Researcher: The target is a YkgJ family cysteine cluster protein from Euryarchaeota, with this sequence: MSRRESFKMAAFECTLCGKCCMHAGAELIEVEKRLTSRDYLCRQKIVGGTFRARVEERFLDIFSETSENDAHPSWCPFLRSHPEEEGKYVCTIHDSRPSVCRTYICCSMRIFAGDGREVGKVKGRRSLVTEDAALRRCWEESVAPLGTDNDVAWRSEVIAILGRAGYGVEAYE

The starting design is a 79-residue minibinder: QSDMDRLRDLTKRMRNAKSEEEMMNARNQFYDVFELSKISPAELKALFQEEKKKIKSPEVLEKVKAAFQLAALHKLVNQ

The two are predicted to dock like this:
């Protein structure tokens, strides 16, 4: 008997992993001009145009400590390690971030084991990211062989396959 | 057909999409083509500037802008 709550359409929320922001300085965002100690004029690299970024008061102390960010030229200039949670990162301009950062969905699905633990995600078009051997095996045996070209149909098939295998899935738009 | 020509065709599909499903399918294929290509970020930017001129709807323009920016980001994050 399948679980009735194994599938959930959900609004995406950032988990503060920092991975996308660690590349944003290379491809998406550059600082054009420092306007004040807190305010920066920035440019969107691919599509052009500018936006004003304001460093939030709560992040001023960690923003002023630049050594880690300077060591990683590809990082968004406003990215910092979280002051309290190891392995987490904060966007110091979160309230004023551009629309691409407000709407970015870094994965299309998160996949949960029966106990609710996240065991994998789907990134890019159709790429599984997991360290769980059982999920990897299920994916390789049942999902990878799918030849479905339409991505909406493919997503529905994957959700059904994973649900039958006992996984919970949160799908995002 | 070159990868750049494929991206042009997919951009045309995005700007002419009649449904969210058509937009999603074209956008996701755009991500896939760009990810596997040797097209530079500068060439992607140039393509956007060319295609921007063909877009009349502000709503469609915002969707195409997002697709171009996210294609660049997806390629880096997924490699």
């Amino acid at each position: 008997m399948s679980r009735r709550e194994s599938f959930k359409m959900a609004a995406f929320e950032c988990t503060l992993c920092g991975k996308c922001c660690m590349h944003a300085g290379a491809e998406l965002i550059e600082v054009e001009k420092r306007l004040t100690s807190r305010d920066y004029l920035c440019r969107q690299k691919i599509v052009g145009g500018t936006f004003r970024a304001r460093v939030e008061e709560r992040f001023l102390d960690i923003f002023s400590e630049t050594s880690e960010n300077d060591a990683h030229p590809s990082w968004c200039p406003f990215l910092r390690s979280h002051p309290e949670e190891e392995g987490k990162y904060v966007c110091t301009i979160h309230d004023s971030r551009p629309s691409v950062c407000r709407t970015y969905i870094c994965c299309s699905m998160r996949i949960f084991a029966g106990d609710g633990r996240e065991v994998g995600k789907v990134k890019g078009r159709r790429s599984l990211v997991t360290e769980d051997a059982a999920l990897r095996r299920c994916w390789e045996e049942s999902v990878a062989p799918l030849g479905t070209d339409n991505d909406v149909a493919w997503r529905s098939e994957v959700i059904a396959i994973l649900g039958r295998a006992g996984y919970g899935v949160e799908a995002y738009e | 057909q070159s990868d750049m020509d494929r991206l042009r065709d997919l951009t045309k599909r995005m700007r002419n999409a009649k449904s969210e499903e058509e937009m999603m399918n074209a956008r996701n294929q755009f991500y896939d083509v760009f990810e596997l290509s040797k097209i530079s970020p500068a060439e992607l930017k140039a393509l956007f500037q060319e295609e921007k001129k063909k877009i009349k709807s502000p709503e469609v323009l915002e969707k195409v802008k997002a697709a171009f920016q996210l294609a660049a980001l997806h390629k880096l994050v997924n490699q």

How does it sit on the target?

Modeller: All the structures and binding outcomes here are computed predictions, and none has been measured. Binder helix 4 lays L70 and L73 against a largely nonpolar patch that includes target L28, V100 and Y104, while its Q69 hydrogen-bonds to target Q44. Helix 3 covers target I46 and V47, and helix 2 makes mostly polar contacts around target R125 and D151.

Researcher: Does the K45V+V77Y variant show enhanced affinity over the starting design?

Modeller: No, predicted affinity is greatly diminished. Originally, binder K45 in helix 3 rests on target I46, and binder V77 in helix 4 on target H23. The variant cannot be placed reliably on the target, so its contacts are unknown. Tyrosine may be too bulky there, but neither replacement can be blamed alone. The start remains the running best.

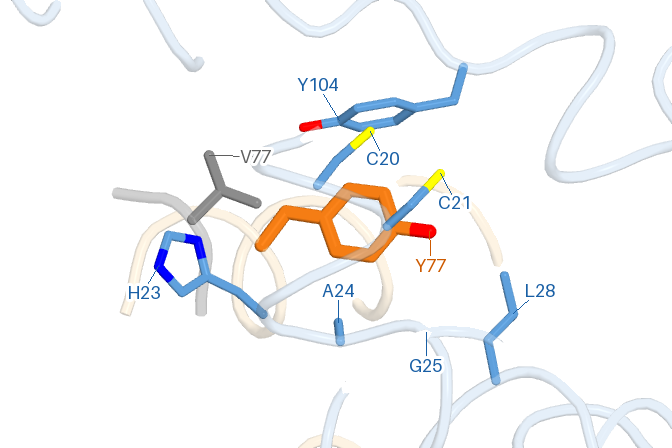
V77Y among target C20, H23, L28 and Y104, with the old side chain gray, the new one orange and target residues blue. Here and below, any dashes link polar atoms that lie close in one sampled model; some don't hold up in repeat predictions, and the text doesn't count them.

Researcher: Is binding to the target diminished in the A66L variant?

Modeller: No, it is predicted to be enhanced. Binder A66, in helix 4, has no consistent contact, whereas leucine reaches target S99, V100 and T103. Binder L70 also gains target T103. The added packing probably outweighs the contacts lost from binder N25 to target D151 and from binder L73 to target H23. A66L is carried forward.

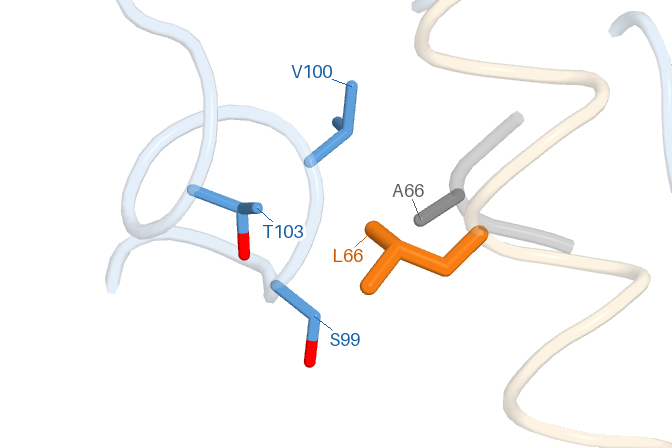
A66L beside target S99, V100 and T103.

Researcher: Is H74Q harmful or helpful to the complex?

Modeller: Neither; it is modelled as roughly neutral. At this helix 4 position, histidine and glutamine both only graze target Y104 and G124, so exchanging one polar side chain for another probably changes little. The running best keeps H74.

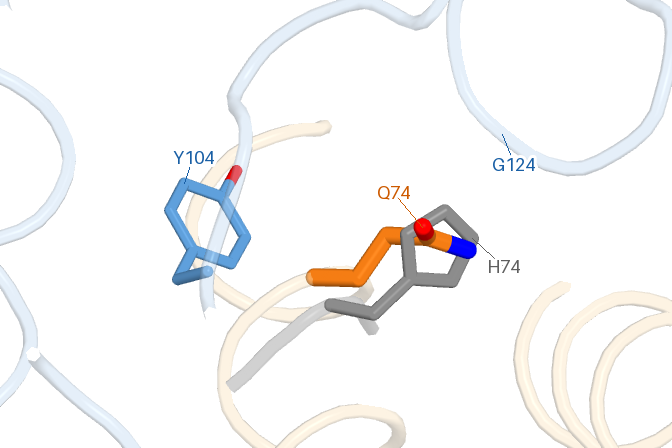
H74Q beside target Y104 and G124.

Researcher: Is binding lower or higher after L70Y?

Modeller: Neither; predicted binding is essentially the same. Tyrosine keeps leucine's packing against target V100, T103 and Y104 and adds hydrogen bonding to T103, but binder L66 loses touch with that threonine. New hydrogen bonds may do little more than repay the cost of taking polar groups out of water. L70 stays.

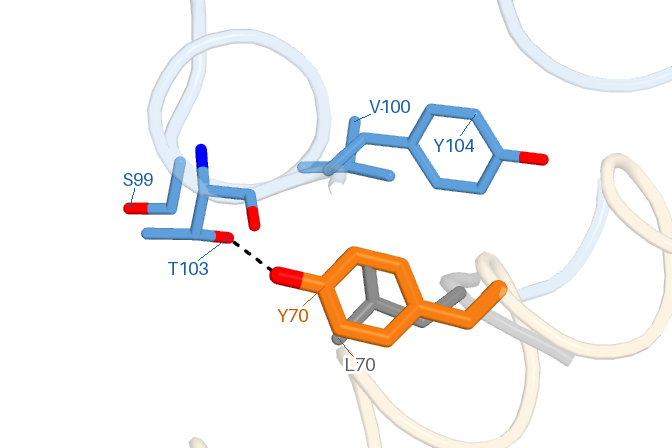
L70Y with target S99, V100, T103 and Y104.

Researcher: How does P41I alter the way the binder recognises the target?

Modeller: Recognition is predicted to improve. Binder P41, in helix 3, lies against target E27. Isoleucine keeps that contact and extends to target I46, although binder L44 loses its own contact there. A branched hydrocarbon plausibly fits this nonpolar neighbour better. P41I joins A66L in the running best.

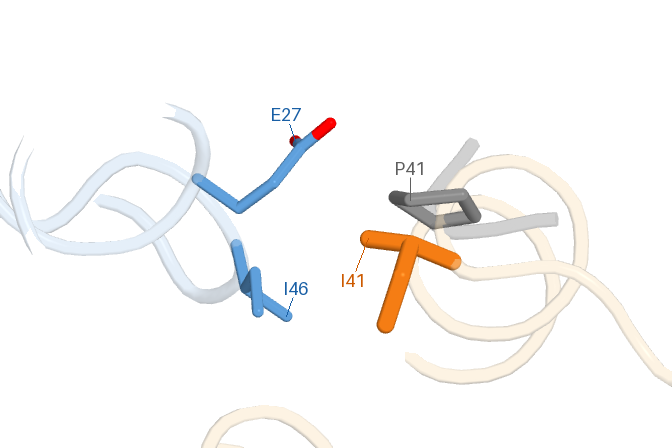
P41I beside target E27 and I46.

Researcher: Evaluate the effect of L76K on affinity for the target.

Modeller: There is no discernible effect on computed affinity. Near the end of helix 4, leucine touches target E27, while lysine touches target A24 instead. No salt bridge to the glutamate appears, so a nearby opposite charge does not guarantee pairing. L76 is retained.

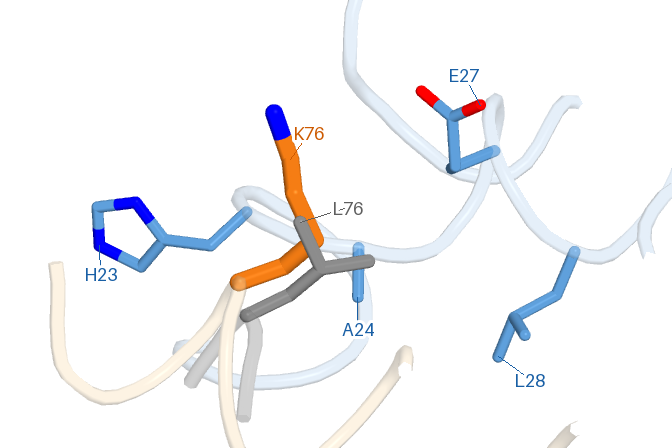
L76K with target H23, A24, E27 and L28.

Researcher: Does the K45I variant show enhanced affinity over the running best?

Modeller: No, predicted affinity is comparable. Either side chain at binder position 45 leans on target I46, which suggests that lysine's hydrocarbon stem already supplies the packing that isoleucine offers. The lysine stays.

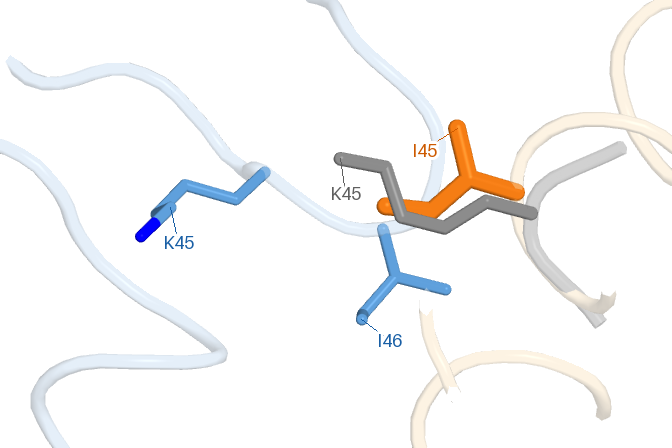
Binder K45I beside the target's K45 and I46.

Researcher: Is binding diminished in the I41E+F48Y variant?

Modeller: Yes, it is predicted to be sharply diminished. Like isoleucine, glutamate at binder position 41 touches target I46, but it brings a negative charge close to target E27. Further along helix 3, tyrosine keeps phenylalanine's contact with target V47. Repulsion is a plausible cause, though this pair alone cannot separate the replacements. Neither is kept.

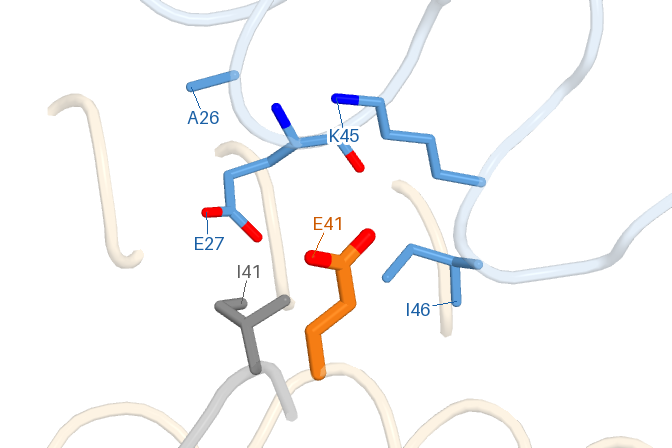
I41E with target A26, E27, K45 and I46.

Researcher: Is L70T harmful or helpful to the complex?

Modeller: Neither; the prediction is roughly neutral. The smaller threonine gives up leucine's contacts with target V100 and T103 and keeps Y104. Polar contacts elsewhere may compensate, including a salt bridge from binder R27 to target E173 and a hydrogen bond from binder H74 to target Y104. The running best is unchanged.

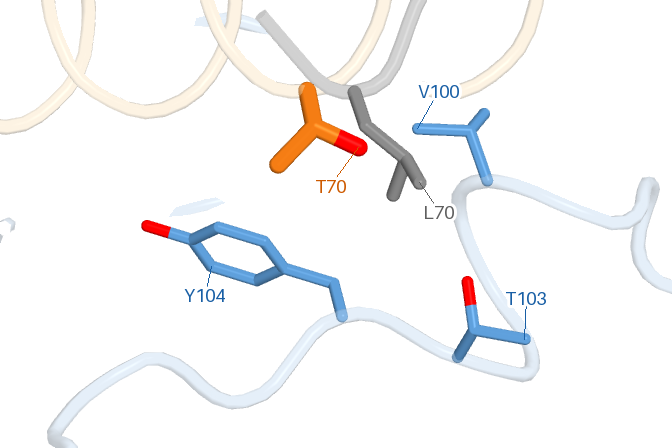
L70T beside target V100, T103 and Y104.

Researcher: Is binding lower or higher after I41K?

Modeller: Lower, in the prediction. Lysine turns isoleucine's packing against target E27 into a salt bridge and still touches target I46, where binder L44 takes over from binder K45. The ion pair may not repay the cost of partly burying a charge beside a nonpolar surface. I41 stays.

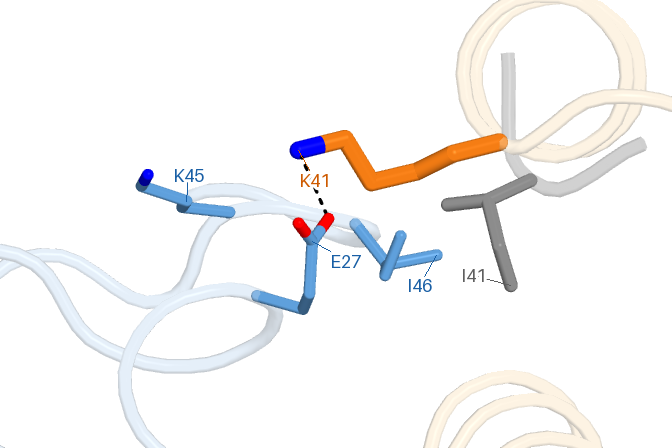
I41K with target E27, K45 and I46.

Researcher: How does F48Y alone alter recognition of the target?

Modeller: Modelled recognition is unchanged. Both aromatic rings sit against target V47, and the added hydroxyl seems to matter little. This points to I41E as the main cause of the large drop with I41E+F48Y. The running best keeps F48.

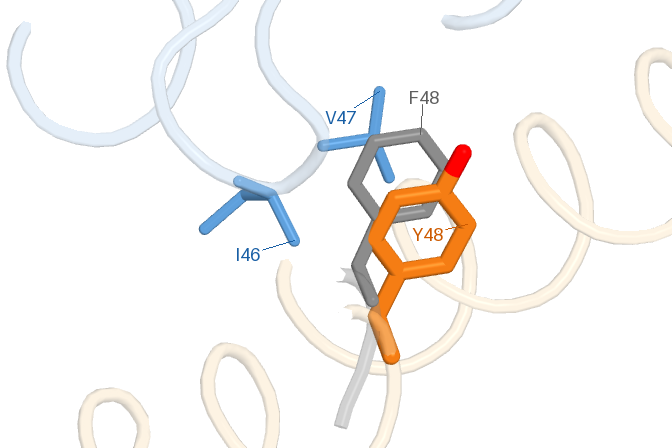
F48Y beside target I46 and V47.

Researcher: Evaluate the effect of I41L+Q69N on affinity.

Modeller: Predicted affinity decreases. Leucine at binder position 41 keeps target I46 but loses E27. Binder Q69 packs against target Q44, V47 and V100, whereas the shorter asparagine loses Q44, keeps V100 and hydrogen-bonds to the V47 backbone. Altered shape or reach could be responsible at either position, and both replacements are set aside.

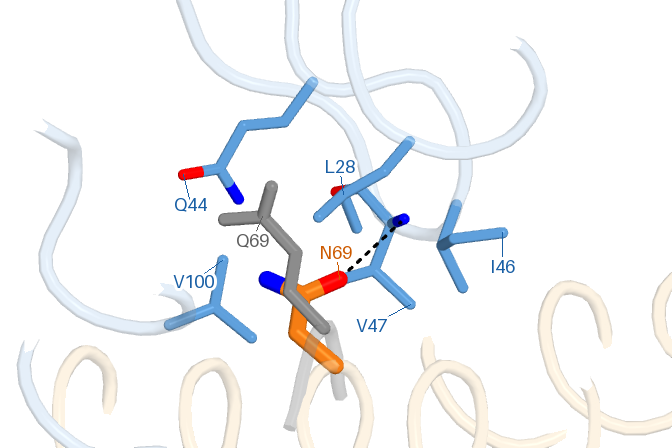
Q69N among target L28, Q44, I46, V47 and V100.

Researcher: Does the L70M variant show enhanced affinity over the running best?

Modeller: No, computed affinity is diminished. Methionine retains leucine's contacts with target T103 and Y104 but loses V100. Threonine also loses that contact without a penalty, so the contacts do not fully explain this result. L70 remains.

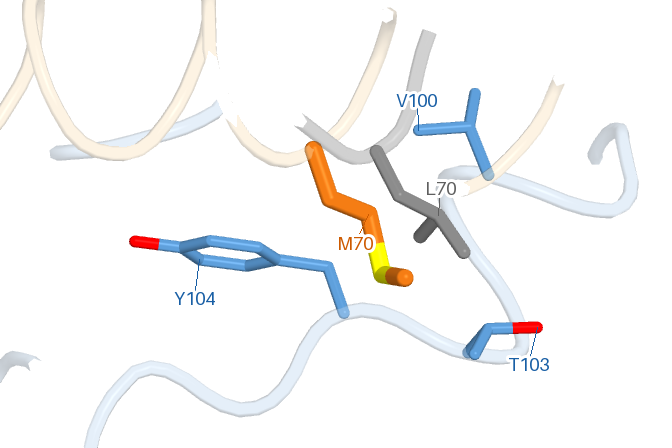
L70M beside target V100, T103 and Y104.

Researcher: Is binding diminished in the Y31R+H74Q variant?

Modeller: No, it is expected to be enhanced. Binder Y31, in helix 2, only brushes target Y104 and I105, while the long, positive arginine forms a salt bridge with target E173. Binder position 74 stays in marginal contact with target Y104 and G124. Since H74Q alone is neutral in an earlier background, arginine probably supplies the gain. Both replacements enter the running best.

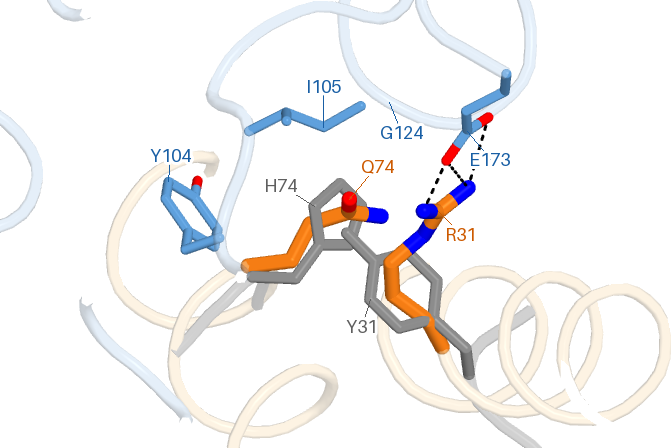
Y31R+H74Q with target Y104, I105, G124 and E173.

Researcher: Is L70D harmful or helpful to the complex?

Modeller: Harmful, by prediction. Leucine fits against target V100, T103 and Y104, but aspartate scarcely reaches V100 and Y104. It probably both sacrifices packing and leaves a charge without a partner on a largely nonpolar patch. The leucine is kept.

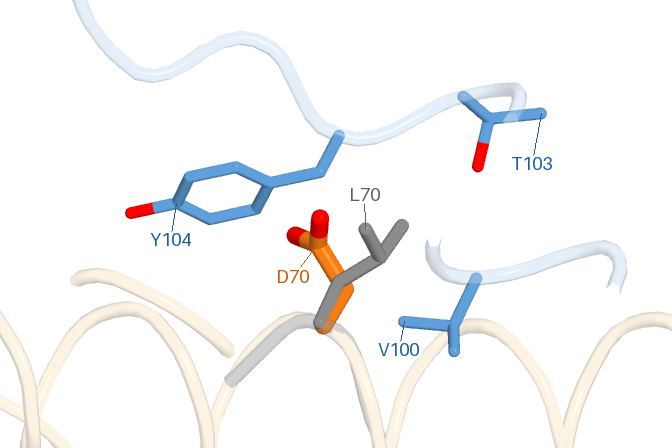
L70D beside target V100, T103 and Y104.

Researcher: Is binding lower or higher after E21K?

Modeller: Neither; modelled binding is essentially the same. Binder E21, in helix 2, contacts target N150 and V152 in the starting design but has no stable partner in the running best. Lysine finds none either, which may be why the charge reversal is tolerated. E21 stays.

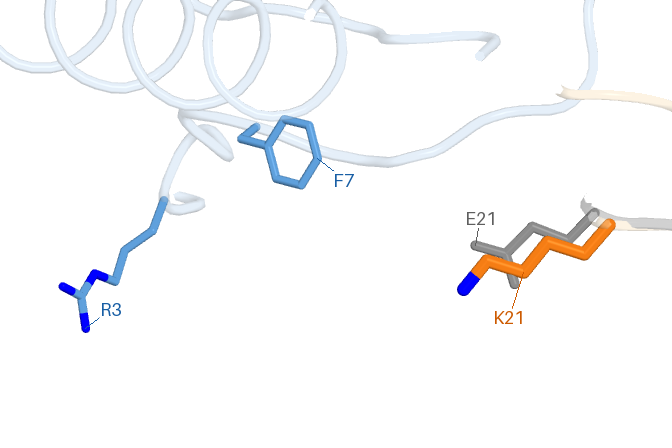
E21K with target R3 and F7.

Researcher: How does L73V alter recognition of the target?

Modeller: Predicted recognition is unchanged. Valine preserves leucine's contacts with target L28 and Y104 and adds target A24, while binder Q69 gains target I46. A smaller nonpolar side chain seems sufficient here, but the running best keeps L73.

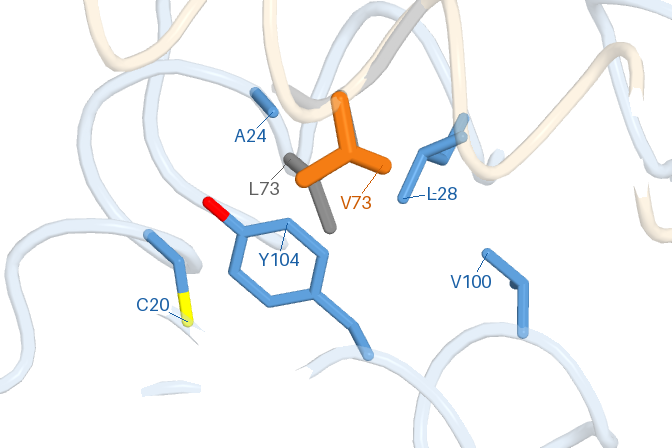
L73V among target C20, A24, L28, V100 and Y104.

Researcher: Evaluate the effect of L66T on affinity.

Modeller: No effect on predicted affinity is discernible. Threonine loses leucine's contact with target V100, still packs against target S99 and T103, and hydrogen-bonds to the serine. That bond may offset the lost packing. L66 is retained.

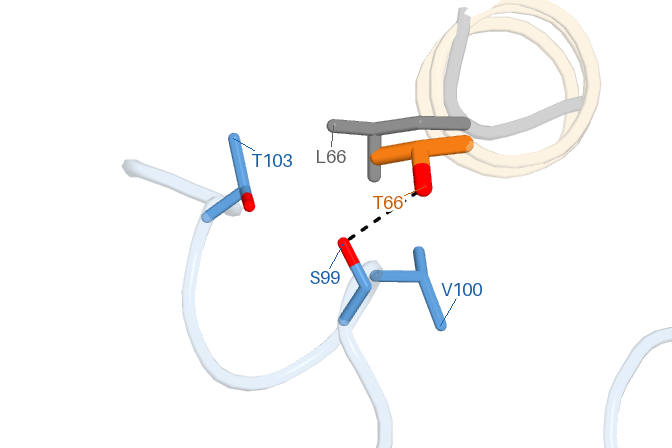
L66T beside target S99, V100 and T103.

Researcher: Which design ranks best overall?

Modeller: The one carrying Y31R+P41I+A66L+H74Q. It is predicted to bind far better than the start, and its interface is modelled with confidence. Its sequence is: QSDMDRLRDLTKRMRNAKSEEEMMNARNQFRDVFELSKISIAELKALFQEEKKKIKSPEVLEKVKLAFQLAALQKLVNQ

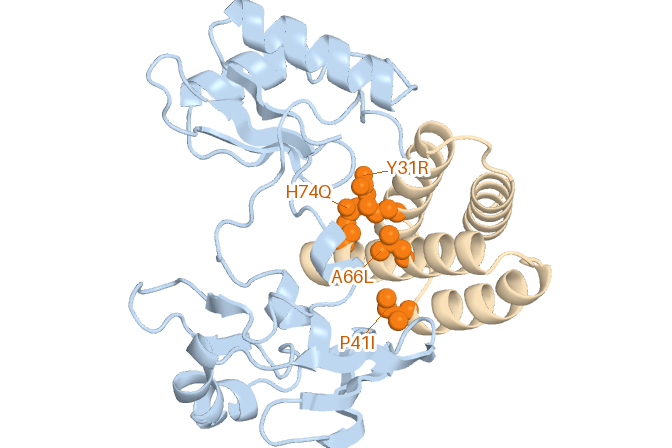
The whole final complex, with the target pale blue, the binder pale orange and the side chains that differ from the start as orange spheres.

Researcher: What does this target want from a binder?

Modeller: The predictions favor uncharged packing from helices 3 and 4, supported by a salt bridge from helix 2. Binder position 66 should reach target S99 and T103, as leucine and threonine do. Position 41 does best with isoleucine beside target E27, and position 31 appears to benefit from arginine paired with target E173.

Binder L70 and L73 cover the patch around target Y104, with tyrosine or threonine tolerated at 70 and valine at 73. Binder Q69 hydrogen-bonds to target Q44. Against target I46 and V47, lysine or isoleucine serves at binder position 45, and phenylalanine or tyrosine at 48.

The predictions disfavor charge at binder position 41, even when it forms a salt bridge, and aspartate or methionine at 70. They also argue against K45V+V77Y and I41L+Q69N, though which replacement is responsible in each pair remains unresolved.